The target is a PTS EIIB type-3 domain-containing protein from Lachnospiraceae.

Target sequence: MKRIVLICMSGLSTNLLVNKMKRTAKERGIEAEICAMSELAFTRYEKPTDVLLLGPQVSFRLEEMKQKLCPAGVRVALIEPENFARMDAEAVLQQAMEA

Starting minibinder sequence: SRLSRAQLRELRRLAREQPDAYEILEEELADEDEEDEDFDDEELDVSDEELFNEMARWFRHPENYDLMRMKLRLNPEYRRLMKRFVRIMRRVLQ

Every structure here is predicted, and every binding outcome is computed from those structures rather than measured.

The first design makes the swap E54Q in the binder's third helix, where E54 hydrogen-bonds to target S10 and S13 and rests against target L12. E54Q is expected to weaken the complex greatly, so the starting design remains the parent sequence. The variant cannot be placed reliably on the target. Glutamine keeps roughly the shape of glutamate, which suggests that the charged carboxylate, with its two accepting oxygens, is what suits these serines.

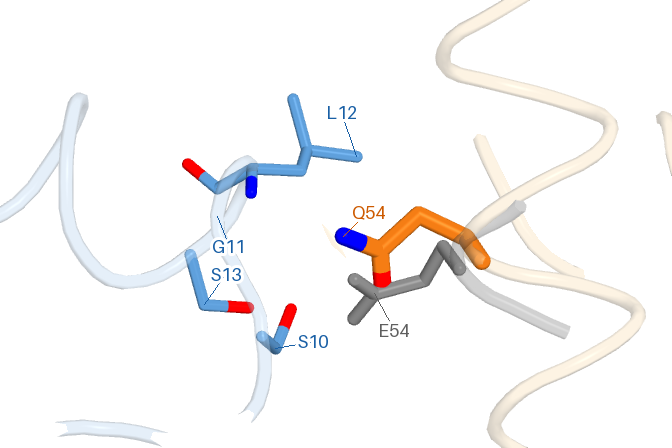
E54Q laid onto the parent's pose, with the old side chain in gray, the new one in orange, and target S10, G11, L12 and S13 in blue. Here and below, any dashes link polar atoms that lie close in one sampled model; only those that persist from model to model count as bonds in the text.

L67F changes a leucine in the fourth helix that nestles against target P56, Q57 and F84. Relative to the parent sequence, predicted binding deteriorates, and L67 stays. No dependable binding arrangement emerges. Both side chains are hydrophobic, so the trouble may be the size and rigidity of the ring.

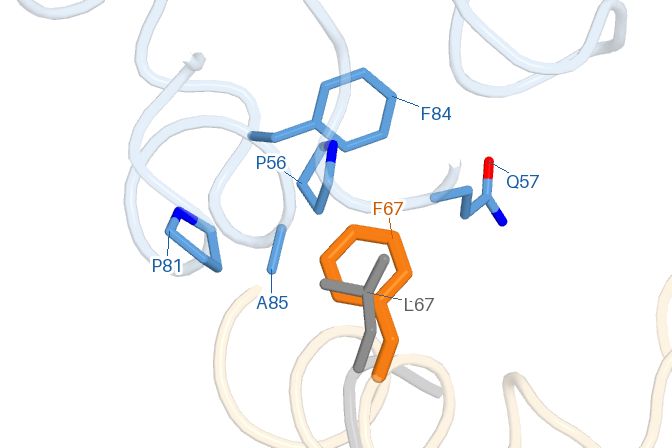
L67F among target P56, Q57, P81, F84 and A85.

The next design combines E43D, H61F and L74R. Loop residue E43 has no stable target contact, loop residue H61 touches target M9, and L74 in the fourth helix lies against target R86. Set against the parent sequence, this variant is predicted to be a much weaker binder and is dropped. Its placement is uncertain. An arginine beside target R86 could be repelled, but the three effects cannot be separated.

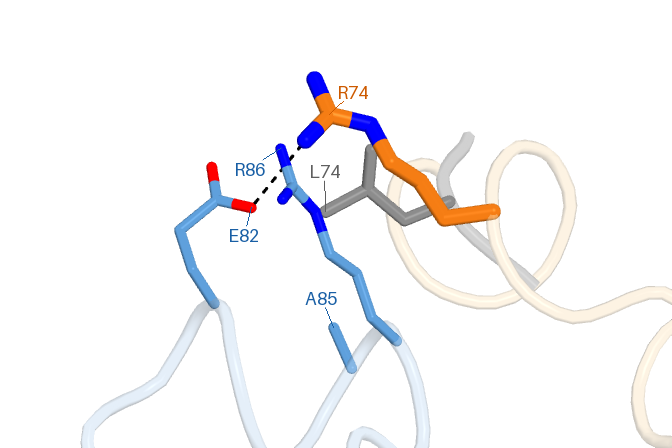
L74R beside target E82, A85 and R86.

N64S shortens a fourth-helix residue that leans on target Q57. The swap likely leaves predicted complex formation about the same, and it is not kept. S64 makes no lasting contact, while binder L81 now meets target L12. The asparagine's contact appears dispensable, or else is offset by the new one.

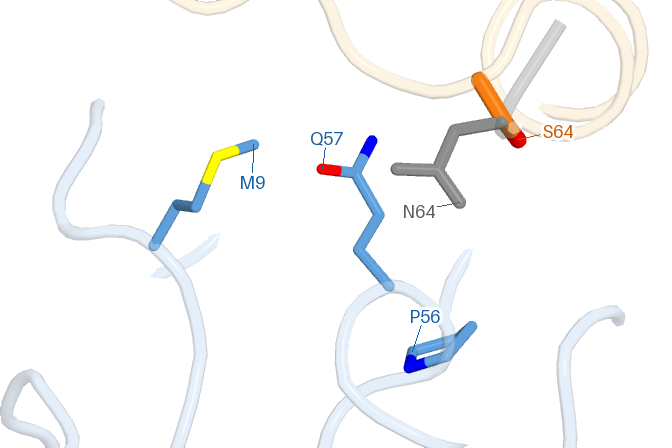
N64S with target M9, P56 and Q57.

E54Y, H61W and N75W introduce three aromatic side chains. In the parent, E54 bonds to target S10 and S13, H61 touches target M9, and loop residue N75 hydrogen-bonds to the backbone of target A85. The binder bearing these swaps underperforms the parent sequence in the predictions and is set aside. It has no trustworthy docked position. Trading compact polar groups for bulky rings may disrupt the hydrogen bonds, though no single swap can be blamed.

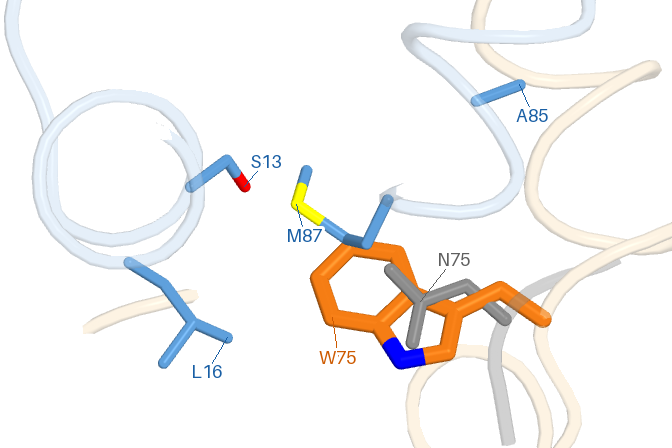
N75W with target S13, L16, A85 and M87.

W58Y replaces a third-helix tryptophan that only grazes target Q57. I'd call it a predicted winner for binding, and it joins the parent sequence. Y58 has no steady target contact in this model, although binder L74 gains one with target E82. The smaller ring may let the helices settle differently, but the contacts offer no direct explanation.

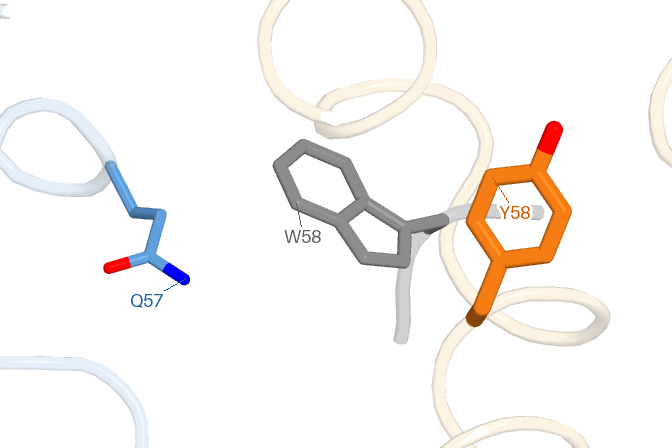
W58Y near target Q57.

A21G, R57E, Y65L and K71M arrive together. A21 in the second helix and Y65 in the fourth have no consistent target partners. R57 in the third helix touches target M9 and S10 and bonds to the S10 backbone, while K71 in the fourth bonds to target S13 and touches target A85. Compared with the parent sequence, modelled binding improves, and all four swaps carry forward.

Binder E57 still touches target M9, and M71 fits against target F84 and A85. Binder E54 gains a hydrogen bond to the backbone of target S13, while L74 loses target E82. Methionine plausibly suits this nonpolar patch because it offers a long, flexible chain with no charge to bury, though the gain belongs to the group.

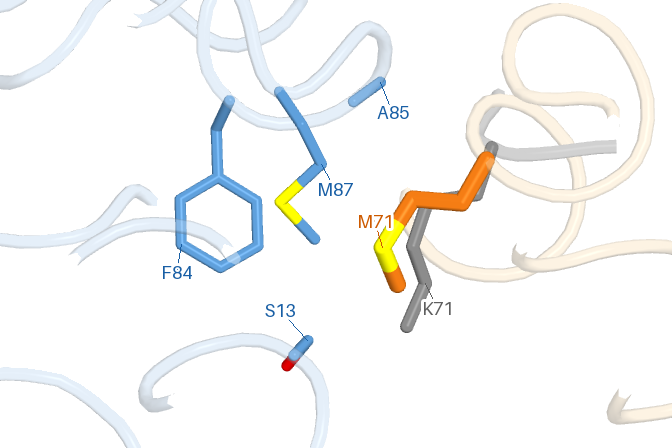
K71M among target S13, F84, A85 and M87.

Another design carries E54N, M70I and N75I. E54 now bonds to the backbone of target L12 and S13 and to the S13 side chain. M70 in the fourth helix covers target E82 and A85, and N75 brushes target A85, R86 and M87. These swaps are expected to weaken the complex severely, and none is retained. The prediction gives no reliable complex. Asparagine is shorter than glutamate and uncharged, so the result fits the lesson of E54Q, although either isoleucine could contribute.

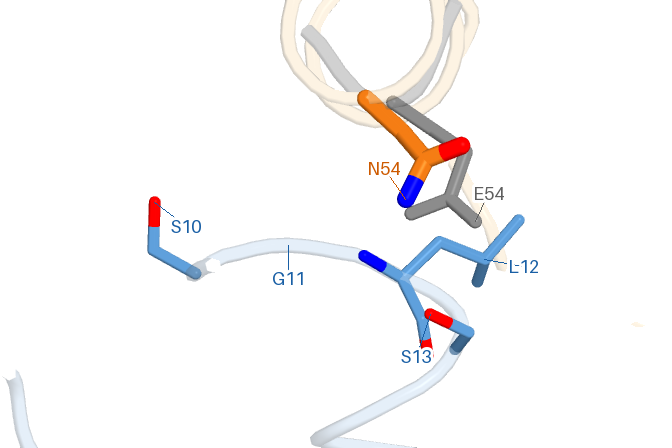
E54N laid onto the parent's pose, with target S10, G11, L12 and S13.

L74W enlarges the leucine that lies against target R86. Relative to the parent sequence, computed binding deteriorates, so leucine stays. W74 reaches target E82 and A85 as well as R86, showing that a wider footprint need not help. The ring may fit awkwardly, but the contacts alone do not account for the loss.

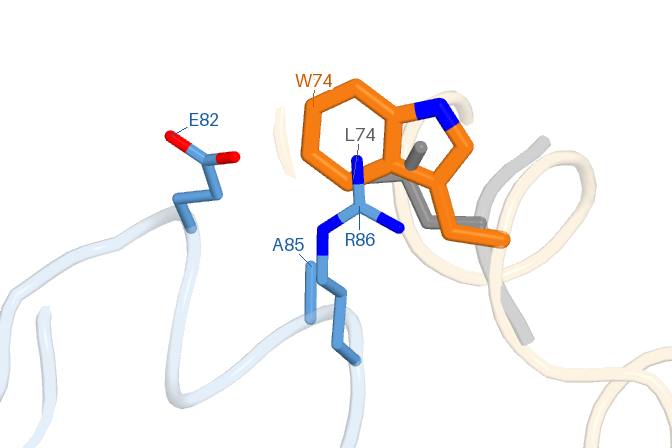
L74W against target E82, A85 and R86.

N64F puts a ring in place of the asparagine touching target Q57. Set against the parent sequence, the variant is predicted to be a roughly equivalent binder, and N64 remains. F64 keeps the Q57 contact and adds target M9. Since serine also makes little difference, this position seems tolerant of side-chain size.

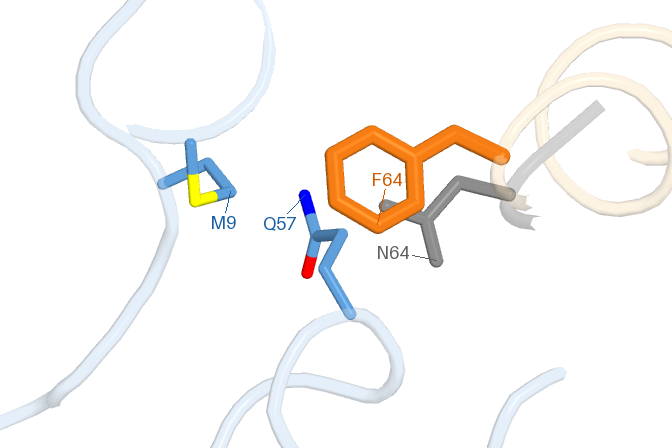
N64F beside target M9 and Q57.

E77L changes a fifth-helix glutamate that forms a salt bridge with target K20. By the predictions, it likely favors complex formation, and it enters the parent sequence. The salt bridge is gone, and L77 only skims target L16, so the contacts leave the gain largely unexplained. Exposed salt bridges often contribute little because water competes for both charges, and that may apply here.

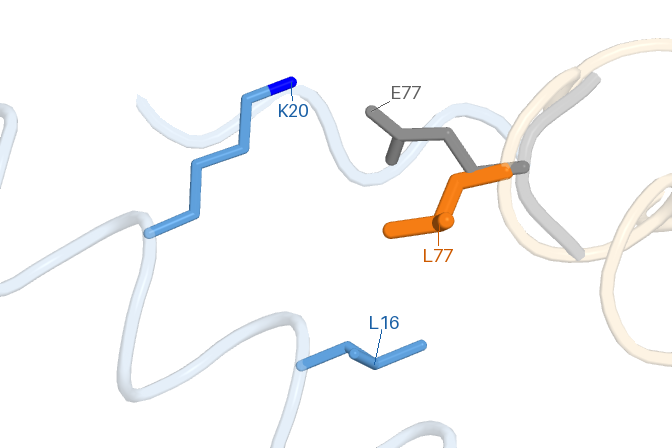
E77L with target L16 and K20.

The next design combines E50I, Y58T, L74K and N75G. E50 in the third helix grazes target L12, and Y58 now hydrogen-bonds to target Q57. L74 rests on target R86, and N75 lightly touches target A85, R86 and M87. The binder bearing these swaps falls far short of the parent sequence in predicted binding and is discarded. Its position on the target is unresolved. Threonine probably cannot reach as tyrosine does, and lysine may repel target R86, but neither effect is isolated.

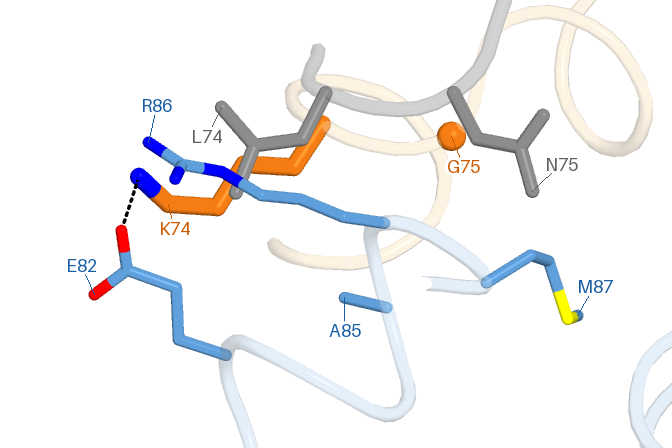
L74K and N75G with target E82, A85, R86 and M87.

N64D, L77P and L81D alter the residue touching target Q57 and two fifth-helix leucines, which skim target L16 and L12 respectively. I'd call this set a predicted loser by a wide margin, and the parent sequence stands. No convincing bound structure results. Proline can break a helix and aspartate is a poor substitute for a hydrophobic residue, so a disturbed fifth helix is one possible cause.

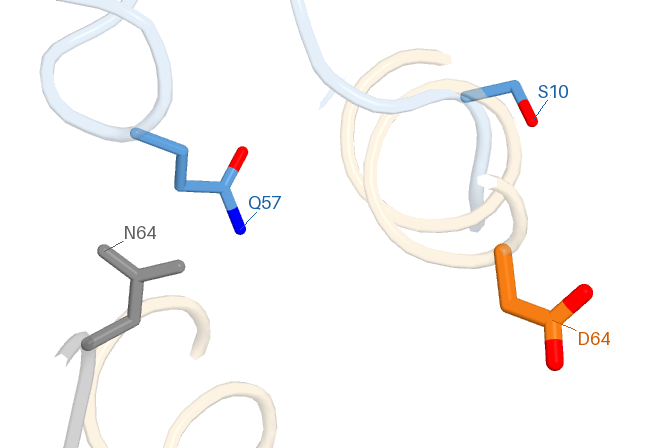
N64D laid onto the parent's pose, with target S10 and Q57.

N75L changes only the loop asparagine that brushes target A85, R86 and M87. It is expected to weaken the complex sharply, so N75 stays. The variant cannot be docked with confidence, and the parent's faint contacts hardly explain so large a loss. The amide may shape the loop or bond to the target backbone, as it does in the starting design. That would fit the poorer results of the combinations containing tryptophan, isoleucine or glycine here.

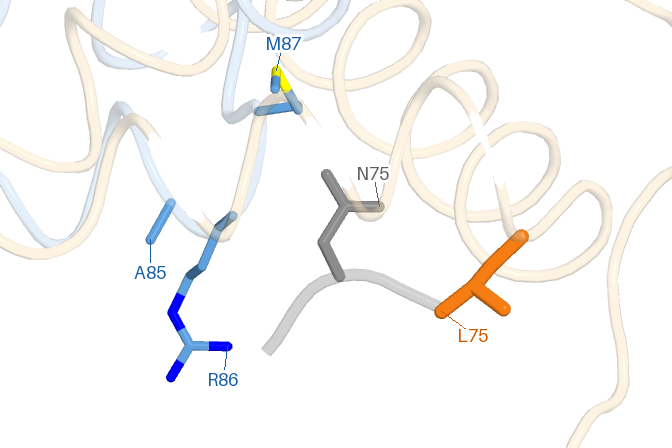
N75L laid onto the parent's pose, with target A85, R86 and M87.

E50A, M55V and L72I involve little direct contact: E50 just reaches target L12, while M55 in the third helix and L72 in the fourth have no regular target partners. Relative to the parent sequence, predicted binding improves, and all three are adopted.

A50 still only grazes target L12, and V55 and I72 make no steady contacts. Elsewhere, binder Y58 gains a hydrogen bond to target S13, M71 settles against that serine, and N75 bonds to the backbone of target R86. The swaps may act indirectly, adjusting how the helices present their neighboring side chains.

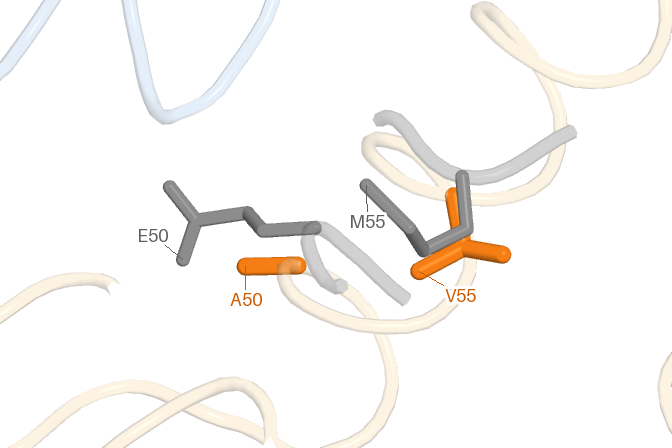
E50A and M55V, with no target residue close enough to be drawn.

M71E puts a charge where methionine lies against target S13, F84 and A85. Set against the parent sequence, the variant is computed to be a far weaker binder, and M71 is retained. E71 still touches target F84 and A85 and hydrogen-bonds to S13. However, binder E54 loses its packing and backbone bond to that serine, and Y58 loses its bond there too. New contacts from binder E54 to target S10 and from L77 to target L16 do not compensate. A carboxylate here is probably costly to bury and may disturb the network around target S13.

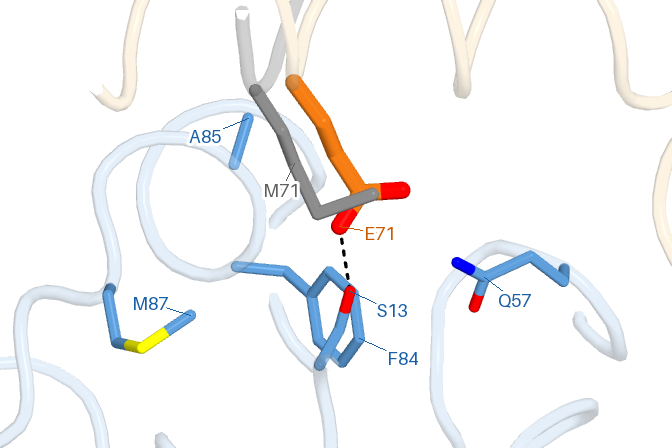
M71E among target S13, Q57, F84, A85 and M87.

V46N, M70V, M71F and N75Y change four contacting residues. Loop residue V46 touches target L12, M70 spans target P81, E82 and A85, M71 meets target S13, F84 and A85, and N75 bonds to the backbone of target R86. In the predictions, this set strongly disfavors complex formation, and it is not kept. No credible placement is found. Losing N75 might suffice, given N75L, though altered hydrophobic packing could add to the damage.

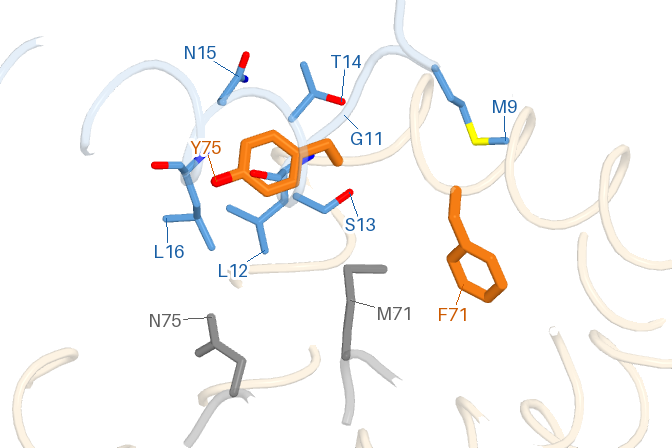
N75Y and M71F laid onto the parent's pose, with target M9, G11, L12, S13, T14, N15 and L16.

The best design carries A21G, E50A, M55V, R57E, W58Y, Y65L, K71M, L72I and E77L. It is predicted to bind far better than the starting design, and its interface is modelled with confidence.

Final sequence: SRLSRAQLRELRRLAREQPDGYEILEEELADEDEEDEDFDDEELDVSDEALFNEVAEYFRHPENLDLMRMMIRLNPLYRRLMKRFVRIMRRVLQ

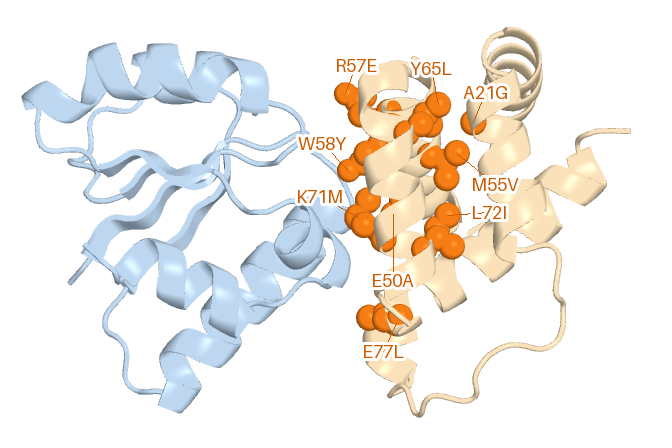
The whole final complex, with the target in pale blue, the binder in pale orange, and side chains that differ from the start as orange spheres.

The predictions favor a binder that holds the target's stretch from M9 to S13 with well-placed polar groups. Binder position 54 calls for glutamate, which bonds to the backbone of target L12 and S13 and to the S13 side chain. Tyrosine is preferred to tryptophan at 58, where it ends up bonding to target S13 and Q57. Around them, binder V46 touches target L12, and E57 and Y58 touch target M9.

Along the binder's fourth helix, the favored side chains are hydrophobic and nonaromatic: L67 against target P56, Q57 and F84, M70 against target P81, E82 and A85, M71 against target S13, F84 and A85, and L74 against target R86. Asparagine is favored at 75, beside the target backbone, and leucine over glutamate at 77, while 64 accepts serine or phenylalanine with little change.

The single swaps argue against neutralizing E54, placing large rings at 67 or 74, putting a negative charge at 71, or making 75 hydrophobic. On this target, the predictions reward close nonpolar packing beside an intact hydrogen-bond network more than extra bulk.